Nanobody redesign against a Gammaproteobacterial N-acetyltransferase, one candidate at a time

Our target is an N-acetyltransferase from Gammaproteobacteria, and the sequence shown may be one domain of it.

Target sequence: MTKQIKITSNAIADVYLQTISENDASDEYVQWLNDPLVNQYLETRFYQQDLASVIGFIKGILENPNEHLFTIRLKSNDKHIGNIKIGPINPHHNIGDVSLFIGDKDSWGKGIATQAIALISQYSFEQLKLRKLCAGAYKANVGSTKAFLKAGYVSDGVLANHYTFNGKPCDLVQVCLFNNQADKIVQIDVIPIAIS

Starting nanobody: QVQLVESGGGLAKPGGSLRLSCVATGTIISNSLMGWYRQAPGKDRELVAEINDEYFINYADSVKGRFTISRDDAKNAVYLQMSDLKSEDTAVYYCNIDIPLRRYKKGEEYDYWGQGTRVTVSS

Predicted structure:
């Protein structure tokens, strides 16, 4: 059965990660995916989202051993403020993609994305035994690329004019991080939790 | 102990040029995000330019096309070439390094700042 976990660290001040459940499908989560300020760099922006589509996505993730989706939650009040995912994982090469969004606009510009990236990256190396983590961002999405760089990711190339953004070609900036067992990103605690 | 020492500030005329330098000691700047910020009297500190590598270089709109950030990892230094200077560029300029989490030792700060170098643009 899918393990439900909490990923936290004493070195990470503001957030922890918790395995998503169907109960996390909320009107606020749906509103984030339909909000142009939140979704402008998300591929979900091309489709109207509703509660059913979010629940279906969560169900699909929970059934797939190569997809791990977490809620990003404030330590102060347990509020769900965004999501972060490691997947799809290629189990033949032990590589995986990291992607995230912060839906709560009051949480932007506070280093929260970097904290979430650090937590999932260490988990991916320690528990999922991945060799390489990959992420890509629209070139215009400077904040996303910066968050990965601050978490220790390095540039891994550019796909020229890979997307369109606001009707014009846009580069995809690629970053990556390799597993280095001698150097932890942060010390994490992985705490099992009961599922209902 | 991480230290950042800025130099190259001073007085310039409108349309003039200055080159700021920032040398780091106590850490290696390779793989770190380096930046220049400025603070004018009575204003908040603002980003001027930042550089990680050839794929991540970002400028404030107010300086784009006039300023160029660069780094020399062998000299452990970052530079700001300032051209077509304007009176609104008058400020104290600060060098900044963001140390990636993978390089943290327990108890260290996440970023470091220099003491600043003053740039004055006046006729």
């Amino acid at each position: 059965m899918t393990k439900q976990i909490k990923i936290t660290s004493n070195a990470i001040a503001d957030v922890y990660l918790q395995t998503i459940s169907e109960n996390d499908a909320s009107d606020e989560y749906v509103q984030w995916l339909n909000d142009p300020l939140v979704n402008q760099y998300l591929e979900t922006r091309f489709y109207q989202q509703d509660l059913a589509s979010v629940i279906g996505f969560i169900k699909g993730i929970l059934e797939n051993p190569n997809e791990h989706l977490f809620t990003i939650r404030l330590k102060s009040n347990d509020k769900h403020i965004g999501n972060i995912k490691i997947g799809p994982i290629n189990p033949h090469h032990n590589i995986g993609d990291v992607s995230l969004f912060i839906g709560d606009k009051d949480s932007w510009g506070k280093g929260i994305a970097t904290q979430a990236i650090a937590l999932i990256s260490q988990y991916s190396f320690e528990q999922l035994k991945l060799r390489k983590l990959c992420a890509g961002a629209y070139k215009a999405n400077v904040g996303s690329t910066k968050a990965f760089l601050k978490a220790g990711y390095v540039s891994d190339g550019v796909l020229a004019n890979h997307y369109t953004f606001n009707g014009k070609p846009c580069d995809l900036v690629q970053v990556c991080l390799f597993n280095n067992q001698a150097d932890k990103i942060v010390q994490i605690d992985v705490i099992p939790i009961a599922i209902s | 102990q991480v230290q950042l020492v800025e130099s190259g500030g001073g007085l310039a005329k409108p349309g003039g040029s200055l080159r700021l330098s920032c040398v780091a000691t106590g850490t290696i700047i390779s793989n770190s995000l380096m930046g220049w910020y400025r603070q004018a009297p009575g204003k908040d500190r603002e980003l001027v330019a930042e550089i990680n590598d050839e794929y991540f270089i970002n400028y404030a709109d107010s300086v784009k096309g006039r300023f160029t950030i660069s780094r020399d990892d062998a000299k452990n230094a970052v530079y700001l070439q300032m051209s077509d200077l304007k009176s609104e560029d008058t400020a104290v300029y600060y060098c900044n390094i963001d140390i990636p989490l993978r390089r943290y030792k327990k108890g260290e700060e996440y970023d470091y700042w220099g003491q600043g170098t003053r740039v004055t643009v006046s006729s």

Everything here is computed: none of these nanobodies has been made or tested, so the structures and the binding effects alike are predictions.

The first candidate carries two mutations, I29F and L101P, with residues counted straight along the chain. Ile29, in the binder's CDR1, has no lasting contact with the target. Leu101, in CDR3, shares a backbone-to-backbone hydrogen bond with Lys150, on a target helix. The candidate outperforms the start in silico, so both mutations are carried forward. Neither new residue holds a steady contact of its own, and the Leu101 hydrogen bond is gone. The gains are in the neighbors: the binder's Tyr37 now hydrogen-bonds to the target's Lys146, and its Pro100 rests against the target's Lys150 and Gly152. These contacts may more than repay the lost bond, but with the mutations made together, we can't say which one helps.

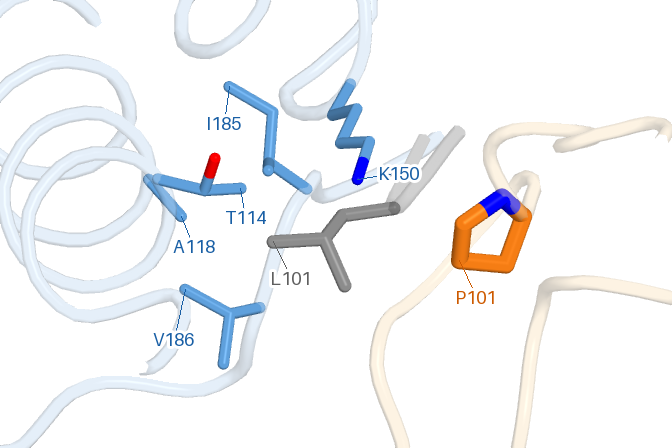
L101P in close-up, with the old side chain in gray, the new one in orange and the target's Thr114, Ala118, Lys150, Ile185 and Val186 in blue. These views use one predicted model apiece and draw its polar contacts as dashes; the text follows the consensus of the predictions, so the two can differ.

Next is F56R, in CDR2. In the running best, the binder's Phe56 lies against Val142, Thr145, Lys146 and Leu149, all along one target helix. Swapping it for arginine makes predicted affinity fall steeply, and the running best stays put. The model finds no binding arrangement it trusts, so there are no new contacts to read. A likely reason is charge: arginine brings a positive group to a spot that offers greasy side chains and a lysine that is positive already.

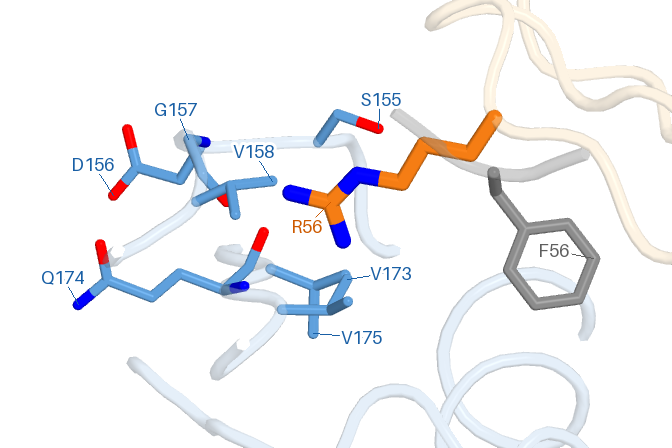
F56R laid onto the earlier design's pose, with the target's Ser155, Asp156, Gly157, Val158, Val173, Gln174 and Val175 drawn.

Now Y104F, in CDR3, a mutation that removes a single hydroxyl group. The binder's Tyr104 does several jobs: its side chain hydrogen-bonds to the backbone of the target's Lys150, its own backbone bonds with that of the target's Ile185, and its ring sits against Ile185 and Val186 in a target loop. Phenylalanine outperforms tyrosine here in silico, and Y104F joins the running best. Phe104 gives up the side-chain hydrogen bond but keeps the backbone one. Its ring now touches the target's Ala118 and Ala151 as well as Ile185 and Val186. Those neighbors are all nonpolar, which probably suits a plain aromatic ring better than one with a polar group attached.

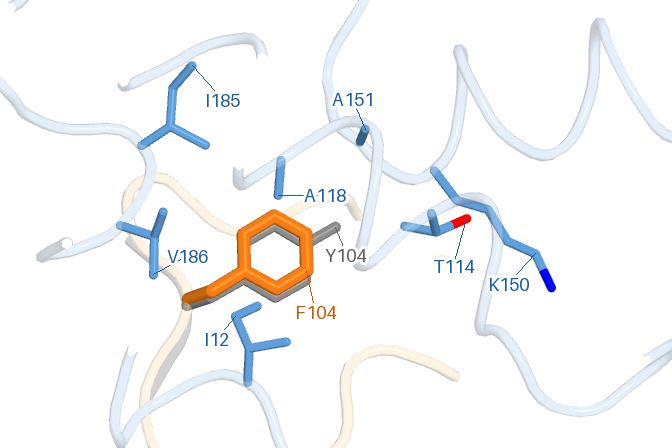
Y104F in close-up, with the target's Ile12, Thr114, Ala118, Lys150, Ala151, Ile185 and Val186 drawn.

The following candidate pairs Y55N, in CDR2, with R102L, in CDR3. The binder's Tyr55 leans on Val158, on a target strand, while its Arg102 only just reaches the target's Lys184 and Ile185. Together the two mutations underperform badly in silico, and neither is kept. The model loses its grip on how the two proteins dock, so neither new residue has a contact we can rely on. Tyr55 had the firmer contact to lose, but this candidate alone can't tell us which mutation does the damage.

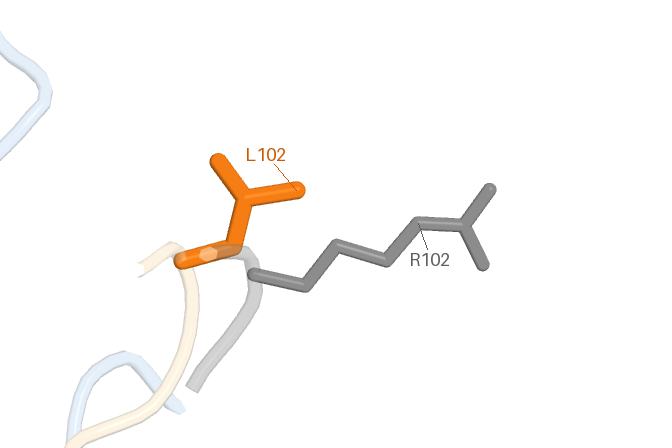
R102L laid onto the earlier design's pose, with no target residue close enough to be drawn.

D98T comes next, in CDR3. The binder's Asp98 forms a salt bridge with the target's Lys150 and rests against it. Threonine has no charge, so the salt bridge must go. Predicted affinity hardly moves, and the running best remains as it was. Thr98 still touches Lys150. The salt bridge may simply be worth little on balance, since charged groups pay a price for giving up water when they pair.

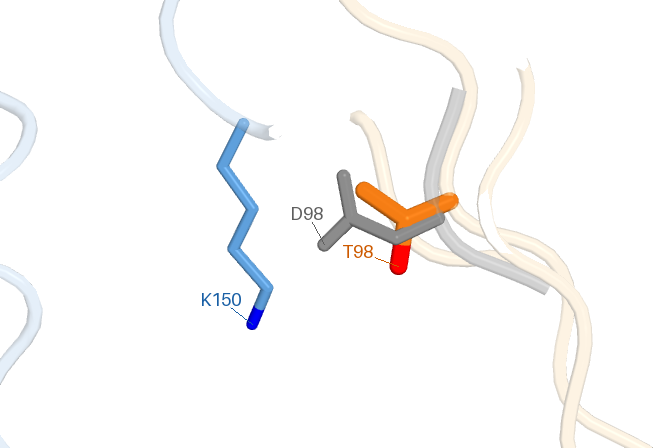
D98T in close-up, with the target's Lys150 drawn.

In CDR1, consider L33W. The binder's Leu33 sits against the target's Lys146, and tryptophan would offer a much broader surface. The outcome is a large drop in predicted affinity, and leucine stays. No trustworthy pose comes back, so we can't see where the new ring would go. Size is the probable trouble: the space that holds a leucine may not admit a double ring.

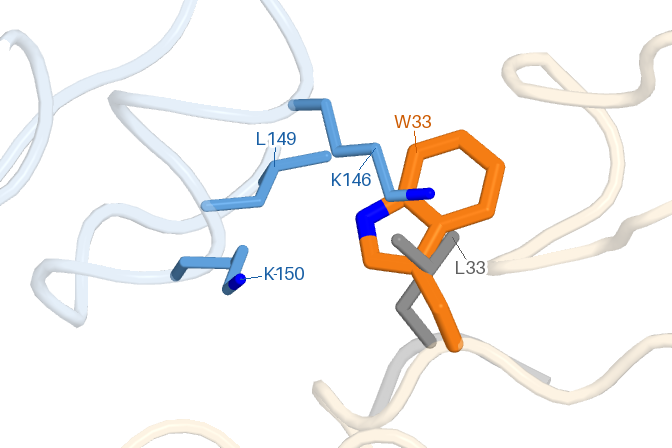
L33W in close-up, with the target's Lys146, Leu149 and Lys150 drawn.

D53E, in CDR2, is about as gentle as a mutation gets: the same negative charge on a side chain one carbon longer. The binder's Asp53 hydrogen-bonds to Ser155, on a target strand. Even so, the candidate falls far behind the running best in silico, and aspartate is retained. Glu53 merely brushes Ser155, and the hydrogen bond has disappeared. The extra length probably puts the acid group in the wrong place for that serine.

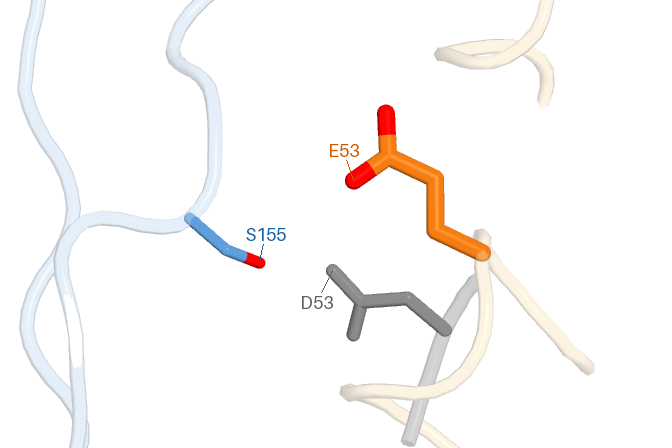
D53E in close-up, with the target's Ser155 drawn.

Still in CDR2, N58G strips a side chain away entirely. The binder's Asn58 lies against Val142, on the target helix. Without it, predicted affinity falls, though less drastically than for D53E, and Asn58 keeps its place. Gly58 has no lasting contact with the target. The simplest reading is that glycine has nothing with which to cover Val142.

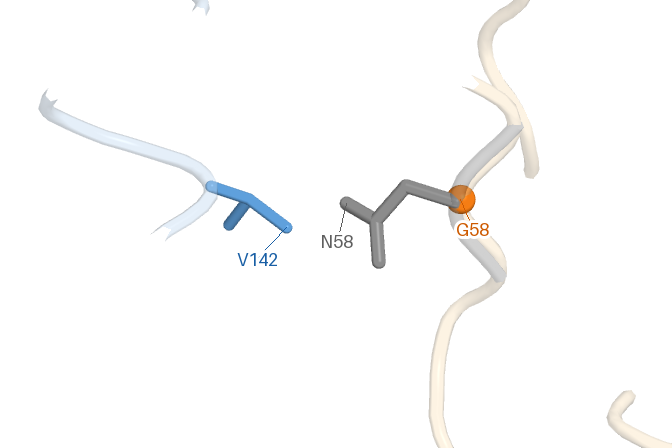
N58G in close-up, with the target's Val142 drawn.

Back to the binder's Asp53 and its hydrogen bond to the target's Ser155, this time with D53P. Proline is rigid and carries no acid group. This candidate underperforms by a wide margin in silico, so the running best is unchanged. The model offers no reliable docked structure. Proline's side chain can't form the hydrogen bond that aspartate makes, and that loss is a plausible cause, in keeping with what the longer glutamate does.

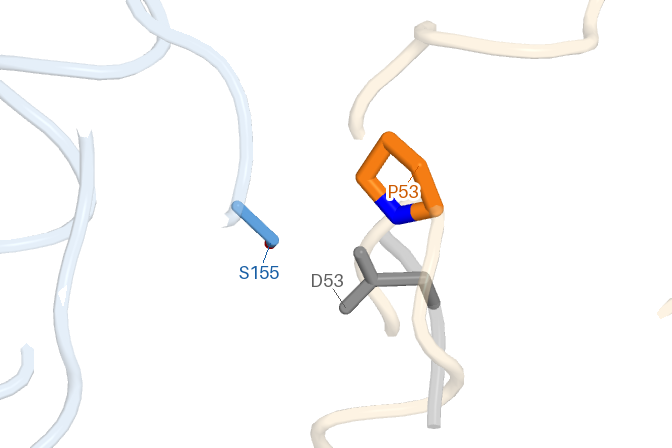
D53P in close-up, with the target's Ser155 drawn.

Y55Q trades an aromatic ring for a flexible amide. In the running best, the binder's Tyr55 rests on the target's Val158. The two versions come out about level in predicted affinity, and tyrosine stays. Gln55 finds contacts of its own: it touches the target's Ser155, Gly157 and Val158, and its side chain hydrogen-bonds to the backbone of Gly157. It seems that a side chain long enough to reach this strand, and able to form a polar contact there, can stand in for the ring.

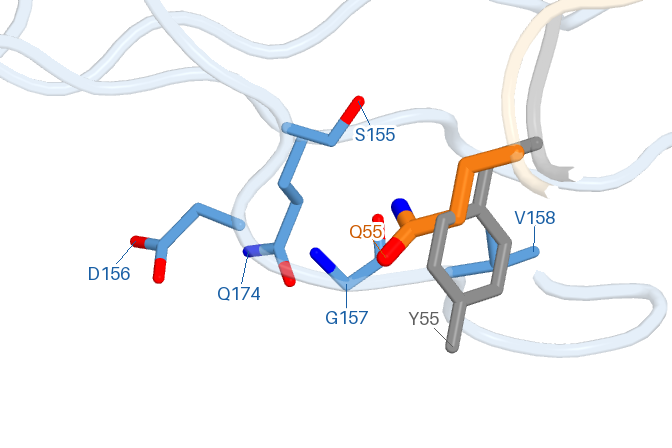
Y55Q in close-up, with the target's Ser155, Asp156, Gly157, Val158 and Gln174 drawn.

Then N52I, also in CDR2. The binder's Asn52 sits against Leu149, on the target helix, and isoleucine might look like a natural partner for a leucine. In silico, though, the candidate does far worse than the running best, and it is set aside. Ile52 still touches Leu149. Elsewhere, the binder's Phe104 picks up the target's Ile12 but leaves Ala151, and Pro100 leaves Gly152. These shifts look too small to account for so large a drop, so the contacts leave this one unexplained.

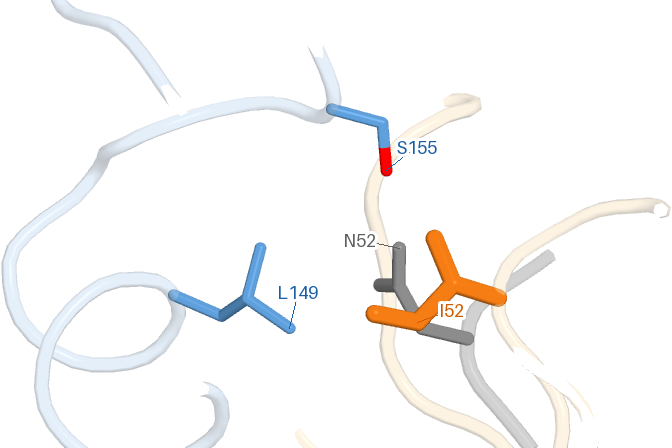
N52I in close-up, with the target's Leu149 and Ser155 drawn.

Here is Y55N on its own, without R102L. The binder's Tyr55 still has the target's Val158 as its neighbor. Predicted affinity falls a long way, and Tyr55 stays. As with the pair, the model can't place the complex with any assurance. So Y55N is enough by itself to cause a severe loss, while the effect of R102L remains unknown. Asparagine is shorter than glutamine by one carbon, and it may fall short of the strand that glutamine reaches.

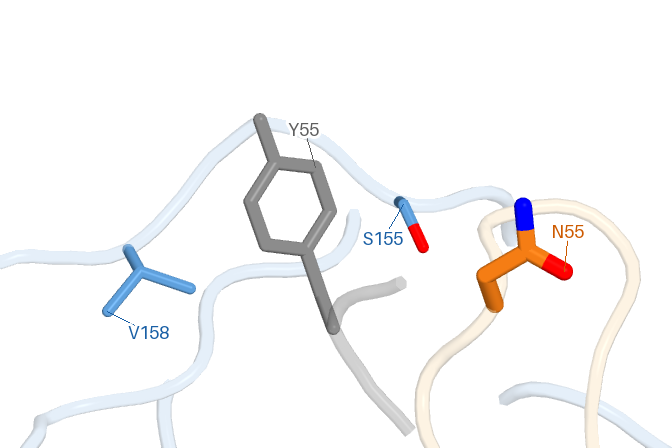
Y55N laid onto the earlier design's pose, with the target's Ser155 and Val158 drawn.

D98S removes the same charge as D98T but leaves a smaller side chain. At stake are the binder's Asp98 and its salt bridge with the target's Lys150. Once more there is no real change in predicted affinity, and the running best carries on with aspartate. Ser98 makes only glancing contact with Lys150, while the binder's Arg103 now rests against the target's Lys184. With two uncharged residues performing on a par with aspartate, the salt bridge appears dispensable.

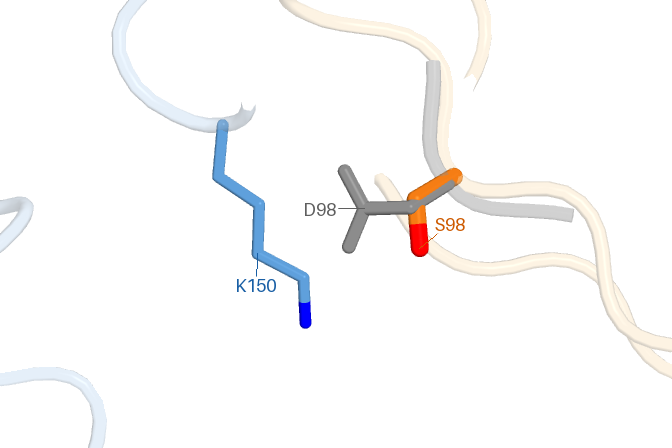
D98S in close-up, with the target's Lys150 drawn.

Y55G takes the same CDR2 position down to no side chain at all, removing everything that touches the target's Val158. The candidate trails far behind in silico, and the running best holds. No dependable pose emerges. Glycine can't reach across to the strand, and its flexibility may also loosen the loop.

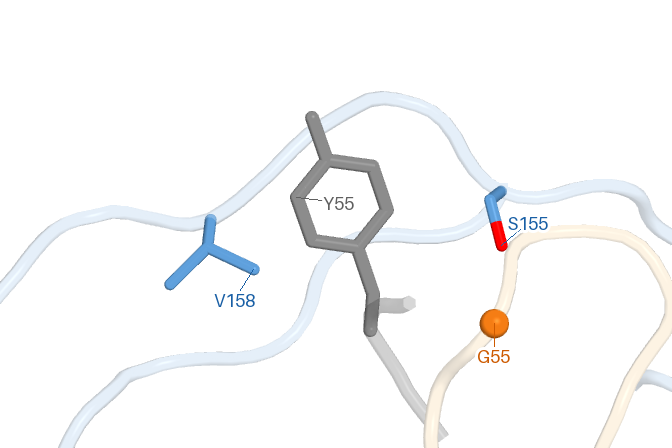
Y55G laid onto the earlier design's pose, with the target's Ser155 and Val158 drawn.

F56P revisits the binder's Phe56, which spans the target's Val142, Thr145, Lys146 and Leu149. Proline is nonpolar too, but small and not aromatic. Predicted affinity drops sharply, and phenylalanine remains. The model can't commit to a binding mode. Being nonpolar is evidently not enough here, and proline is probably too small to cover the stretch of helix that the phenyl ring does.

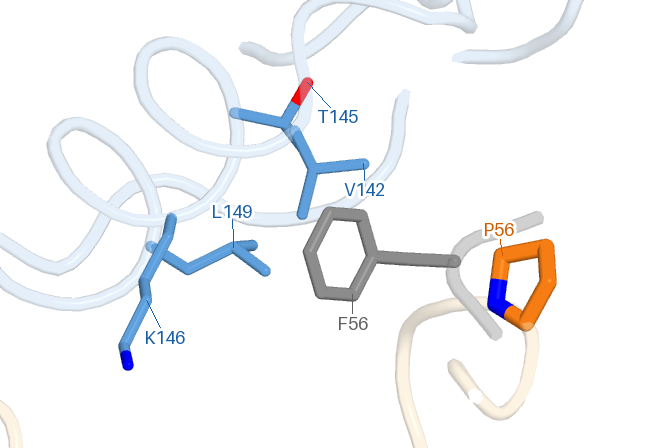
F56P in close-up, with the target's Val142, Thr145, Lys146 and Leu149 drawn.

R102Y returns to CDR3, where the binder's Arg102 has only a marginal contact with the target's Lys184 and Ile185. Tyrosine outperforms arginine in silico, and R102Y is carried forward. Curiously, Tyr102 has no steady contact with the target. The changes lie around it: the binder's Leu33 now reaches Lys150, Pro100 reaches Leu149, and the side chain of Arg103 hydrogen-bonds to the backbone of Lys150. In exchange, Tyr37 loses its hydrogen bond to Lys146, and Asp98 loses both its salt bridge and its contact with Lys150. The benefit therefore looks indirect, and it may come partly from taking a positive charge away from the target's Lys184.

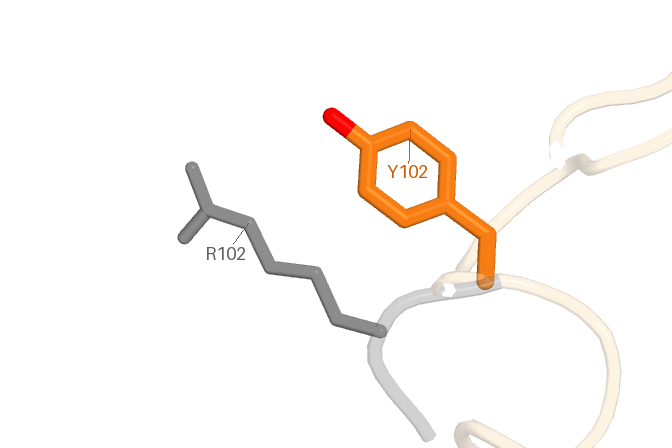
R102Y in close-up, with no target residue close enough to be drawn.

F104G tests the ring that Y104F installed. In the running best, the binder's Phe104 now touches the target's Ile12, Thr114, Gln115, Ala118 and Val186. Removing it brings a large fall in predicted affinity, and Phe104 stays. Gly104 holds on to nothing, and the whole binder shifts on the target. Asp98 regains its salt bridge with Lys150 and Pro100 touches Gly152, but Pro100 loses Leu149 and Arg103 loses its hydrogen bond to the Lys150 backbone. The likely reason is the loss of a large nonpolar anchor, which the regained salt bridge doesn't offset.

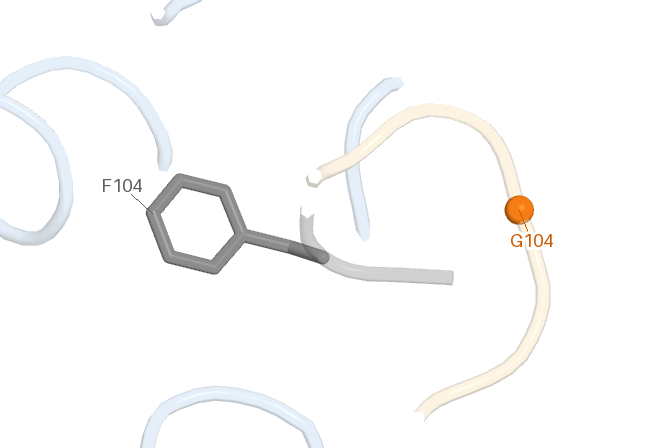
F104G, with the old binder laid onto the new pose and no target residue close enough to be drawn.

That leaves the R102Y candidate as the overall best. It differs from the start by I29F, L101P, R102Y and Y104F, and its predicted affinity is far higher.

Final nanobody: QVQLVESGGGLAKPGGSLRLSCVATGTIFSNSLMGWYRQAPGKDRELVAEINDEYFINYADSVKGRFTISRDDAKNAVYLQMSDLKSEDTAVYYCNIDIPPYRFKKGEEYDYWGQGTRVTVSS

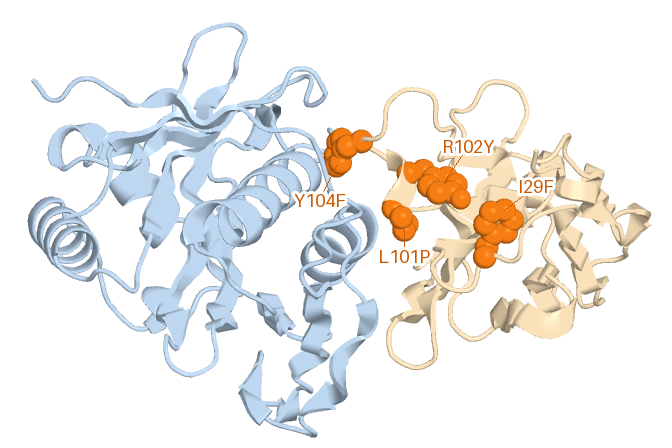
The whole final complex, with the target in pale blue, the binder in pale orange and the side chains that differ from the start as orange spheres.

So what does this target want from a binder? The predictions favor two nonpolar anchors. One is an aromatic ring at position 56, lying along the target helix at Val142, Thr145, Lys146 and Leu149; arginine and proline both fail there. The other is phenylalanine at 104, set among Ile12, Thr114, Gln115, Ala118 and Val186, where it beats tyrosine and glycine is very costly.

Between them, the CDR2 loop needs precision. Position 53 favors aspartate for its hydrogen bond to the target's Ser155, and neither glutamate nor proline replaces it. Position 55 needs reach toward Ser155 and Val158: tyrosine and glutamine serve about equally, while asparagine and glycine do not. Keep asparagine at 58 to cover Val142, and at 52 too, although the contacts don't show why isoleucine fails there. In CDR1, position 33 favors leucine over bulky tryptophan.

The target's lysines are a subtler matter. The binder's Glu50 pairs with Lys146, and its Lys105 pairs with Asp183 and hydrogen-bonds to the backbone of Lys184; both look useful, but neither was varied. At 98, the charge facing Lys150 seems optional. At 102, tyrosine is favored over arginine even without touching the target, while leucine was never tried alone. I29F and L101P help as a pair, with their separate shares unknown.

What to avoid, then, is added positive charge at 56, shortened side chains at 55, and any trade of the ring at 104 for a salt bridge at 98.